# Designing a minibinder for a DUF111 family protein

The target is a DUF111 family protein from Bacillota.

Target sequence: MLIQTPTTKKQDRIYKLETNIDDCSGEALGYTMERLFEAGARDVFYHSIYMKKNRPAYQLNVICDETNVEKLEQIIFEETTTIGIRKIKMERSILNRSIQEVKLEYGTVKVKQCELPNGSRYYPEYESVAELSRKYQIPYQQMYQKVLIDCKEMLERNPSR

Starting binder sequence: GYSPEFRRRARELGKRYAARFMDYPPHGLDLLDESDDLEAEFAKEGEKDEELLRYARYLGFRRYRRFYRRNFQ

Folding the sequences together gives this model.
Amino acid sequence: MLIQTPTTKKQDRIYKLETNIDDCSGEALGYTMERLFEAGARDVFYHSIYMKKNRPAYQLNVICDETNVEKLEQIIFEETTTIGIRKIKMERSILNRSIQEVKLEYGTVKVKQCELPNGSRYYPEYESVAELSRKYQIPYQQMYQKVLIDCKEMLERNPSR
Amino acid sequence: GYSPEFRRRARELGKRYAARFMDYPPHGLDLLDESDDLEAEFAKEGEKDEELLRYARYLGFRRYRRFYRRNFQ
């Protein structure tokens, strides 16, 4: 079993709002994205598409909580020329995970520990690794691999409470 | 508008959001999932003000996007 039951702090009511925009500059789209994030969108992104008659366009995508759907739709209608938004209720499957703080000989790092049926997977956090990379003047990717190995060894040998 | 104290706290939290959004290498989580994880940590620290967290998350996105533009333009 590769994926545990999806977990959230409460009932997961996440929506994706989608709309195609074929008459918006990249500058105007950037402004729209900032307004959406400020209003509480959980994620906003767009990608290039081709519409009918090979017209280049963008598909704007917004991830949000159910309670924010109406407000975010209003912003999209105000800031773009679209007259239609697709509204999609979403479900997620994600691994159980936690943040561990590990004291290594050369510094303290935070590591995301993800649970799999046959063991754990570890992801050192960027800032922890970047700080050590700068401190010891070791390239980031090299420092990341060292931290990953050392954290995995320490966490599996000495589980913390 | 927001009070100066609110904005100062939001900027502090926003740095934590930005750091989480810049995780490397990618592990498949997006901004939704990363902010969920971080907000669970905030709740354990006693921070549960939804309006503050919403605004801080936005500030984190702005900081993250400025980093991206600077390094990839």

All structures and binding effects here are computed predictions, not laboratory measurements.

## 1. M22F, H27N and L32S

How do M22F, H27N and L32S affect the starting binder, the first baseline?

Prediction: Computed binding goes down, and the edits are dropped. In binder helix 1, Met22 and His27 rest against target Tyr126 and Tyr123, contacts their replacements lose. In helix 2, Ser32 hydrogen-bonds to target Arg42 but gives up leucine's packing with Ile14, Ile63 and Arg92. The binder also shifts. Lost packing is a plausible cause, though no edit is isolated.

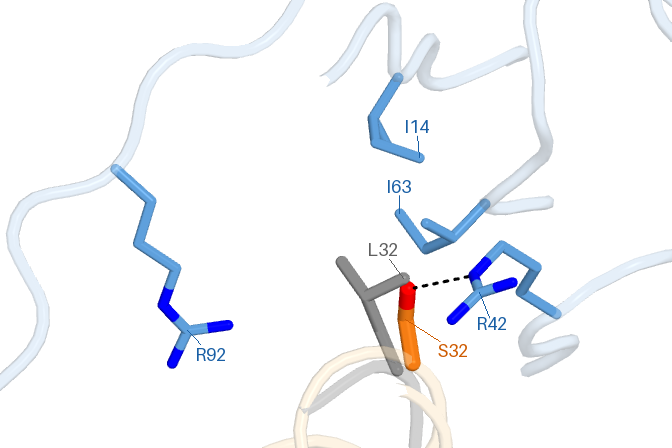
L32S beside target Ile14, Arg42, Ile63 and Arg92, with the old side chain gray, the new one orange and target residues blue. Only one of the repeated predictions is pictured each time, with dashes for its possible hydrogen bonds; the text counts only contacts that most of the models share.

## 2. L29F, L31M, F42L and F67W

What follows from combining L29F, L31M, F42L and F67W?

Prediction: The mutant is predicted to bind more tightly and becomes the baseline. In binder helix 3, Trp67 adds packing and a hydrogen bond with target Tyr126; unlike phenylalanine, its ring carries a hydrogen-bond donor. Binder Met31 keeps leucine's contacts with target Phe37 and Asp43, loop position 29 loses target Lys112, and binder position 42 stays unengaged. Trp67 may outweigh some lost helix 1 contacts, but the credit belongs to the set.

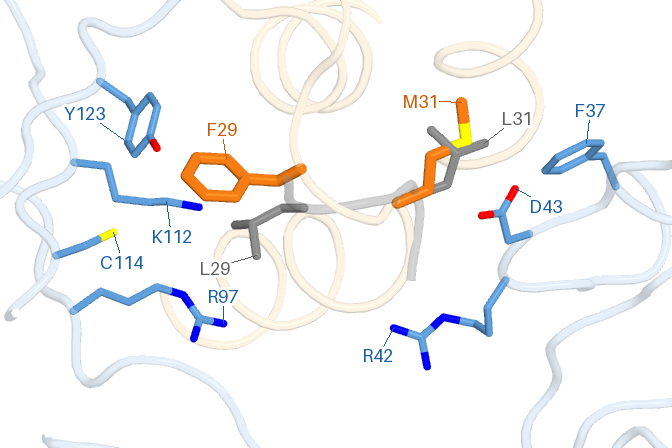
L31M and L29F with target residues including Phe37, Asp43, Lys112 and Tyr123.

## 3. A19V, M31L and S35A

Where do A19V, M31L and S35A leave the binder?

Prediction: It comes out behind in the prediction, so the baseline stands. Binder Val19 meets target Glu125, but Leu31 lacks methionine's contact with target Phe37. Binder Ala35 has no hydroxyl to continue serine's hydrogen bond to target Arg42, and the backbone bond from binder Leu32 to that arginine also disappears. Together these losses may exceed the gains, which include a salt bridge from binder Glu39 to the same arginine.

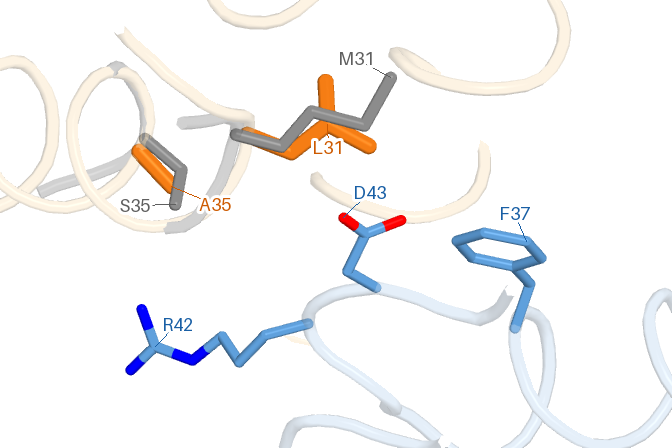
M31L and S35A near target Phe37, Arg42 and Asp43.

## 4. L38V

Does shortening a helix 2 side chain with L38V matter?

Prediction: The edit is predicted to be neutral and is not kept. Neither leucine nor valine makes lasting contact with the target here, which probably explains the tolerance.

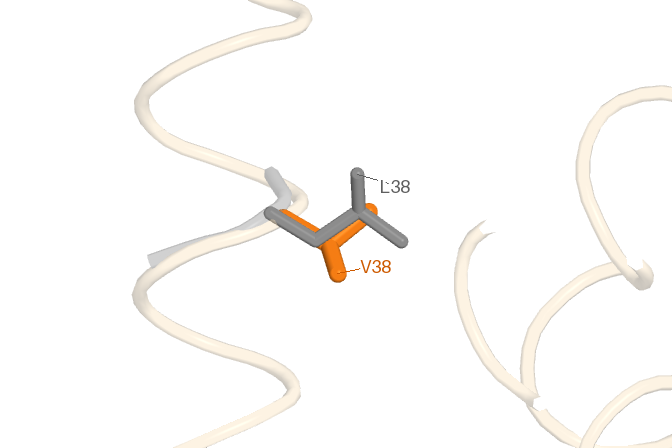
L38V, with no target residue near enough to be drawn.

## 5. D33E, R54W and R57Q

What happens with D33E in helix 2 plus R54W and R57Q in helix 3?

Prediction: Predicted affinity decreases sharply, and the mutant is set aside. In the baseline, binder Asp33 pairs with target Arg92, while binder Arg54 hydrogen-bonds to the backbone of target Glu38 and lies against Ala39 and Gly40. Replacing binder Arg57 might relieve repulsion from target Arg42, but the mutant cannot be placed reliably, so its contacts and the responsible edit are unknown.

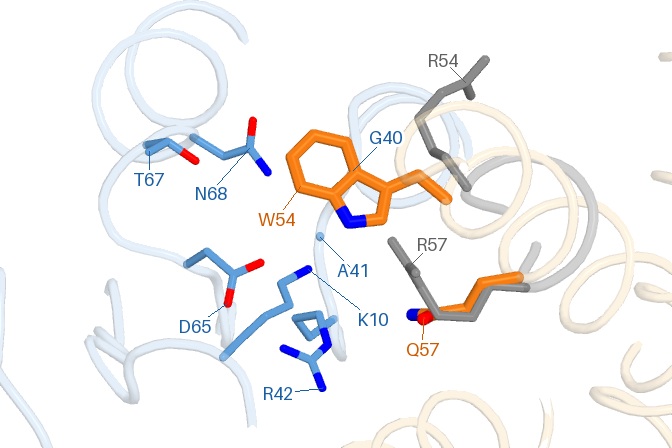
R54W and R57Q with target residues including Gly40, Ala41 and Arg42.

## 6. M31S

How does the small, polar side chain of M31S fare?

Prediction: The mutant is predicted to bind more weakly, so Met31 stays. Binder Ser31 hydrogen-bonds to the backbone of target Arg42 but loses methionine's contacts with target Phe37 and Asp43. Filling this space appears to be worth more than the added polar bond.

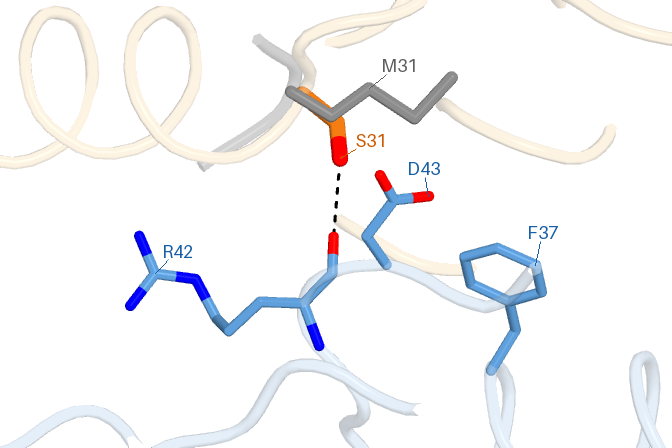
M31S alongside target Phe37, Arg42 and Asp43.

## 7. D37M

What does D37M do by removing a charge from helix 2?

Prediction: Computed binding is about unchanged, and the baseline keeps Asp37. Its salt bridge to target Arg97 gives way to methionine packing against target Arg97, Ser98, Ile99 and Lys112, while binder Leu32 loses its backbone bond to target Arg42. Arginine and lysine have long hydrocarbon stems, so nonpolar contact may roughly repay the losses.

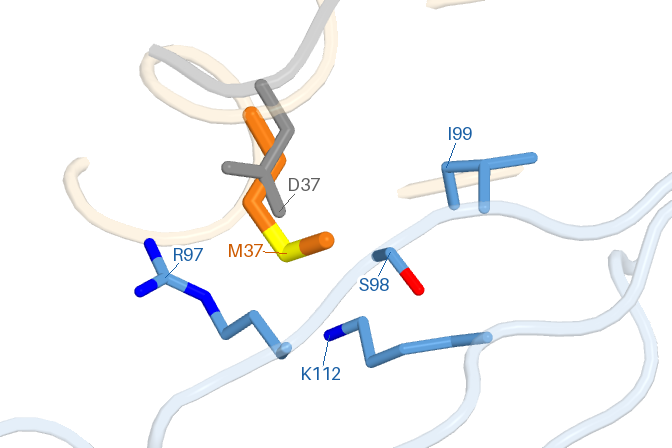
D37M among target Arg97, Ser98, Ile99 and Lys112.

## 8. P26V

What is the effect of P26V in helix 1?

Prediction: Predicted affinity increases, and Val26 joins the baseline. It reaches target Tyr126, whereas proline has no stable partner. Neighboring binder His27 now nestles against target Tyr123 and Tyr144 and hydrogen-bonds to the Pro124 backbone, although binder Trp67 loses its hydrogen bond. Valine may help both through direct packing and by freeing the helix from proline's backbone constraint.

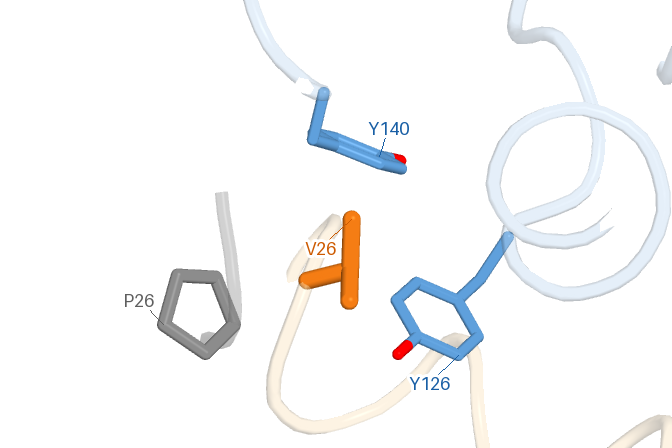
P26V near target Tyr126 and Tyr140.

## 9. M31Y

How does the aromatic ring of M31Y compare with methionine?

Prediction: The edit is predicted to be deleterious and is discarded. Both side chains touch target Asp43, and binder Arg20 gains a salt bridge to target Glu125 while approaching the like-charged Lys112. These contacts do not clearly explain the result. A flexible chain may simply fit better than a rigid ring.

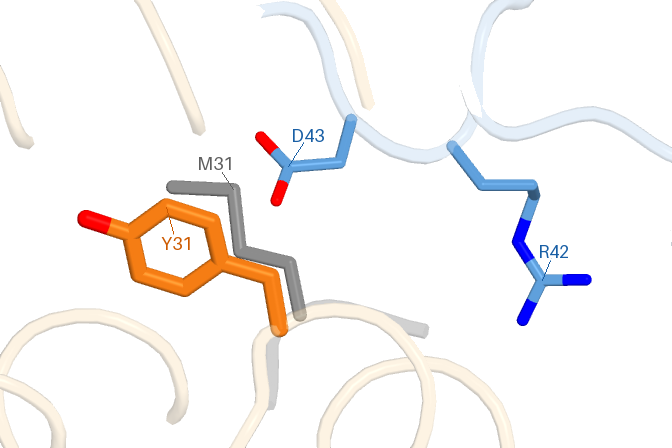
M31Y next to target Arg42 and Asp43.

## 10. M31Q, L32E, R57M and R65V

What results from M31Q and L32E together with R57M and R65V?

Prediction: Computed binding goes down steeply, leaving the baseline in place. No dependable bound arrangement emerges, so only the old contacts offer clues. Binder Met31 lies against target Asp43, and binder Leu32 against target Ile14, Arg42 and Arg92. Polar replacements could spoil that packing despite the nearby positive charges, but the helix 3 arginine edits may also contribute.

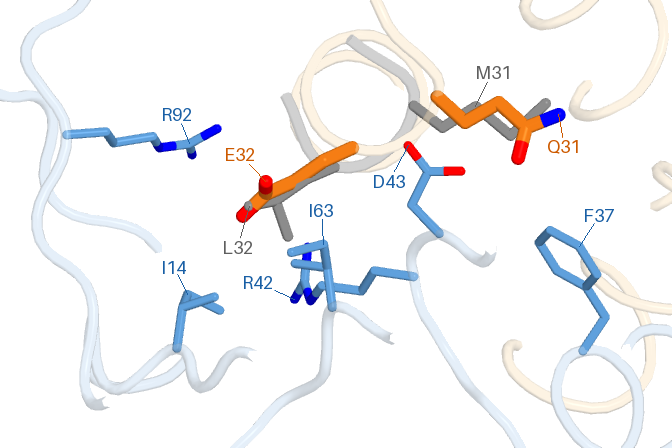
L32E and M31Q with target Ile14, Phe37, Arg42, Asp43, Ile63 and Arg92.

## 11. F29G, E39N and F61L

How does the binder respond to F29G, E39N and F61L?

Prediction: The mutant comes out far behind in the prediction and is not adopted. Binder Phe29 leans on target Lys112 and Tyr123 in this baseline; glycine loses both and may loosen the loop. In helix 3, Leu61 keeps phenylalanine's contact with target Phe37 but not Met33. Binder Glu39 only grazes target Arg42 beforehand, so the missing rings are likelier, though unproven, causes.

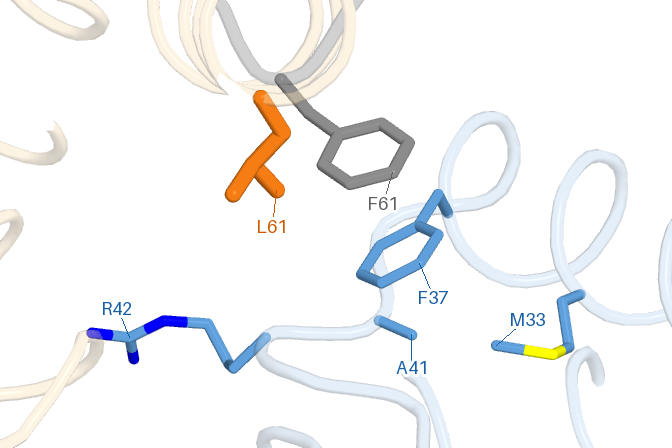
F61L near target Met33, Phe37, Ala41 and Arg42.

## 12. D23H, F29Y, D33H and E34L

What is expected from D23H, F29Y, D33H and E34L?

Prediction: Predicted affinity decreases greatly, and none is kept. The salt bridges from binder Asp33 to target Arg92 and binder Glu34 to target Lys112 vanish. Binder His23 removes a like-charge pairing with target Glu125 but lacks aspartate's hydrogen bond to the Tyr126 backbone. Binder position 29 moves from target Lys112 and Tyr123 to Phe45 and Ile63. Lost charge pairing and a rearranged loop may both matter.

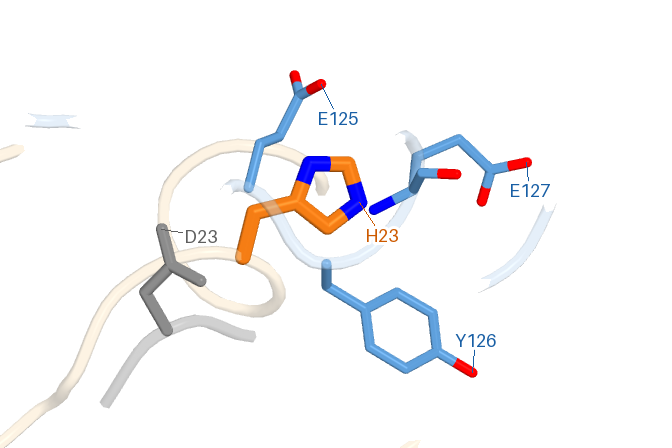
D23H beside target Glu125, Tyr126 and Glu127.

## 13. L32M, D36A and R65L

How do L32M, D36A and R65L perform together?

Prediction: They are predicted to be strongly deleterious, and the baseline holds. Alanine cannot reproduce the salt bridges from binder Asp36 to target Arg42 and Arg92, the same arginines that binder Leu32 rests on. Binder Arg65 makes only marginal contact beforehand. Disruption around the target arginines is plausible, but the mutant's placement is too uncertain to tell.

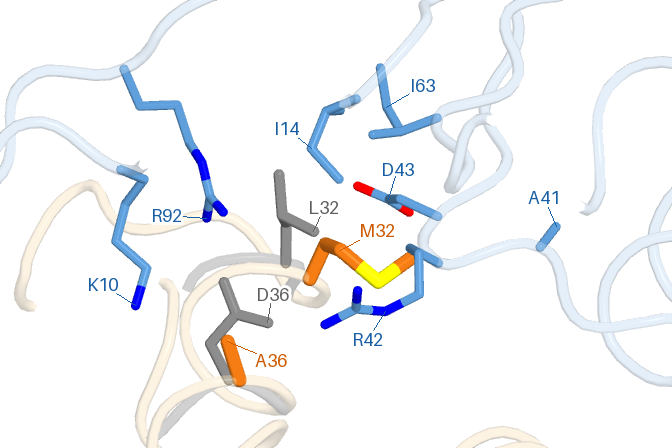
L32M and D36A, overlaid on the earlier design's pose, with target residues including Ile14, Arg42 and Arg92.

## 14. F61H

What does exchanging one ring for another with F61H do?

Prediction: Computed binding goes down, so binder Phe61 remains. Histidine still touches target Phe37 but loses Met33. The binder shifts, and its Val26 and His27 part from target Tyr126 and Tyr144. Leucine in mutant 11 also misses target Met33, suggesting that this patch prefers a side chain both large and nonpolar.

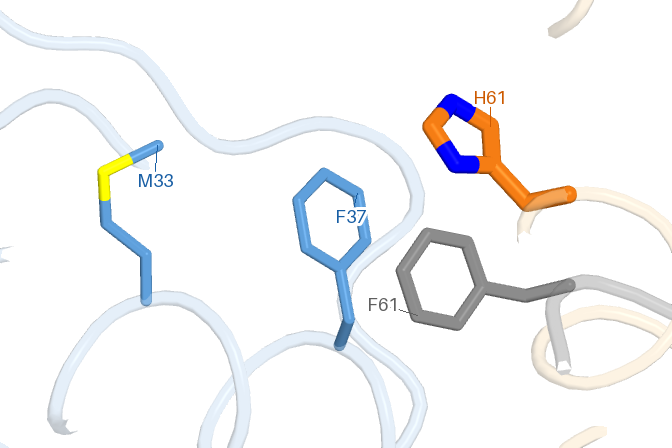
F61H with target Met33 and Phe37.

## 15. A19S

Does adding a hydroxyl to helix 1 with A19S matter?

Prediction: The mutant comes out about level in the prediction, and the baseline is unchanged. Binder Ala19 only brushes target Glu127, whereas serine hydrogen-bonds to Glu125 and Glu127. These bonds may do little more than replace bonds to water.

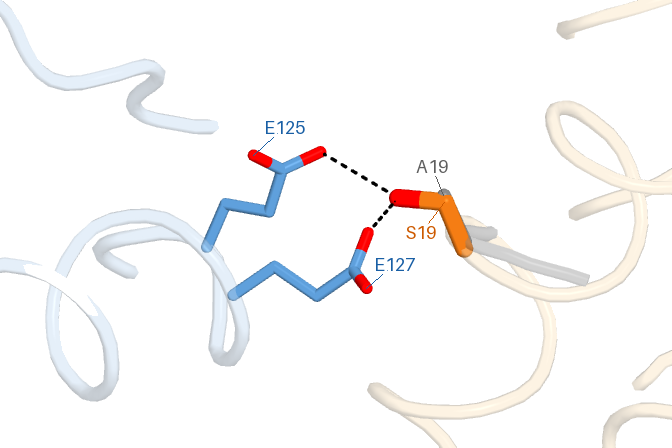
A19S near target Glu125 and Glu127.

## 16. A19S, Y24A and P25Y

What if A19S is combined with Y24A and P25Y?

Prediction: The combination is predicted to be beneficial and becomes the baseline. Binder Ser19 again bonds to target Glu125 and Glu127, while positions 24 and 25 have no persistent target partner before or after. Binder Trp67 regains its hydrogen bond to target Tyr126, and binder Asp33 meets target Ile94. Since A19S alone is neutral, the other edits seem necessary, perhaps because they reshape helix 1.

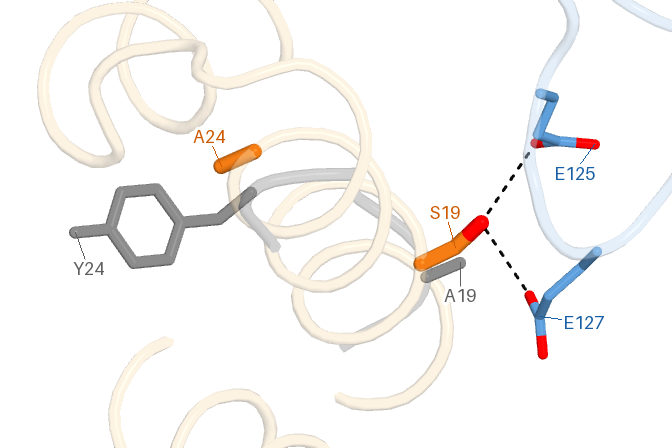
A19S and Y24A with target Glu125 and Glu127.

## 17. L32W, E34D and R65Y

How does a mutant carrying L32W, E34D and R65Y compare?

Prediction: It is predicted to bind much more weakly and is dropped. Binder Trp32 extends its reach to target Ile63 and Met90 but lacks leucine's backbone hydrogen bond to target Arg42. Binder Asp34 preserves the salt bridge to target Lys112, whereas binder Tyr65 forfeits the one Arg65 now makes with target Glu34. Excess bulk, the lost charge or both could be responsible.

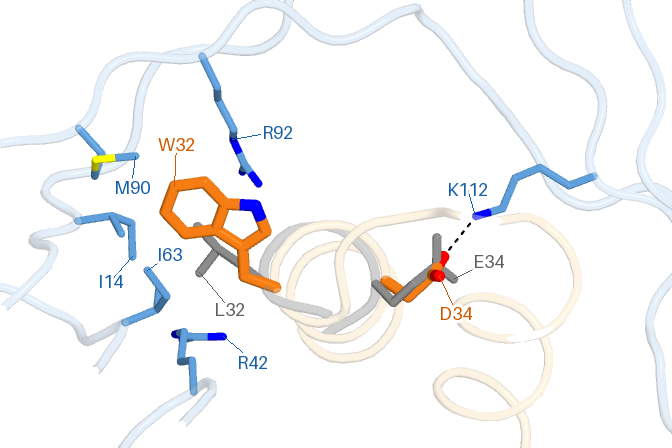
L32W and E34D among target Ile14, Arg42, Ile63, Met90, Arg92 and Lys112.

## 18. D36L, E39I and Y58F

What comes of D36L, E39I and Y58F?

Prediction: Computed binding goes down a long way, and the baseline is retained. The mutant has no trustworthy modelled position. Leucine removes the charge that pairs binder Asp36 with target Arg42 and Arg92, and phenylalanine removes the hydroxyl from binder Tyr58, which hydrogen-bonds to target Glu34. Binder Glu39 is peripheral. Mutant 13 also loses Asp36, which implicates that residue without isolating it.

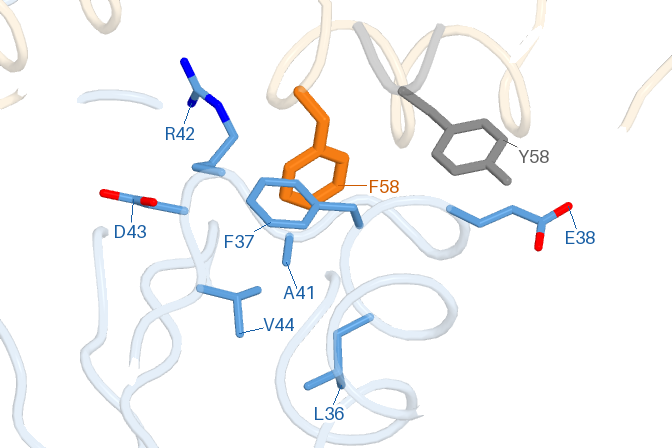
Y58F, overlaid on the earlier design's pose, with target residues including Phe37, Glu38 and Arg42.

## What the target wants from a binder

Mutant 16 is the best design overall, far ahead of the start in predicted binding. It carries A19S, Y24A, P25Y, P26V, L29F, L31M, F42L and F67W.

Final sequence: GYSPEFRRRARELGKRYASRFMDAYVHGFDMLDESDDLEAELAKEGEKDEELLRYARYLGFRRYRRWYRRNFQ

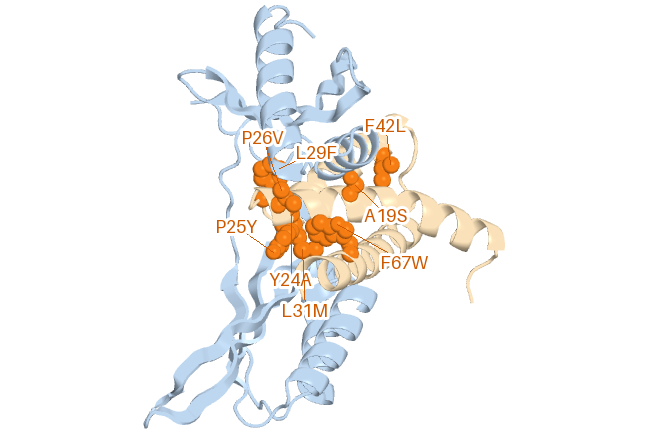
The whole final complex, with the target pale blue, the binder pale orange and side chains that differ from the start as orange spheres.

In binder helix 2, the predictions favor flexible, nonpolar Met31 against target Asp43, and Leu32 against target Ile14, Arg42 and Arg92. Acidic binder residues at 33, 34 and 36 pair with target Arg92, Lys112 and Arg42, and binder Ser35 adds a hydrogen bond. Of these preferences, only that at position 31 rests on single edits.

In helix 1 and the loop, the predictions favor valine over proline at 26, beside target Tyr126, with the rings of binder His27 and Phe29 against target Tyr123. In helix 3, they favor a large nonpolar ring at 61, facing target Phe37. Combined edits give less direct support to binder Trp67 at target Tyr126, binder Arg54 at target Glu38, and binder Tyr58 and Arg65 at target Glu34.

The predictions argue against serine or tyrosine at binder position 31, histidine at 61, and combinations that replace Leu32 or strip the salt-bridging acids from helix 2, although Asp37 tolerates methionine. Extra contacts alone do not guarantee higher predicted affinity.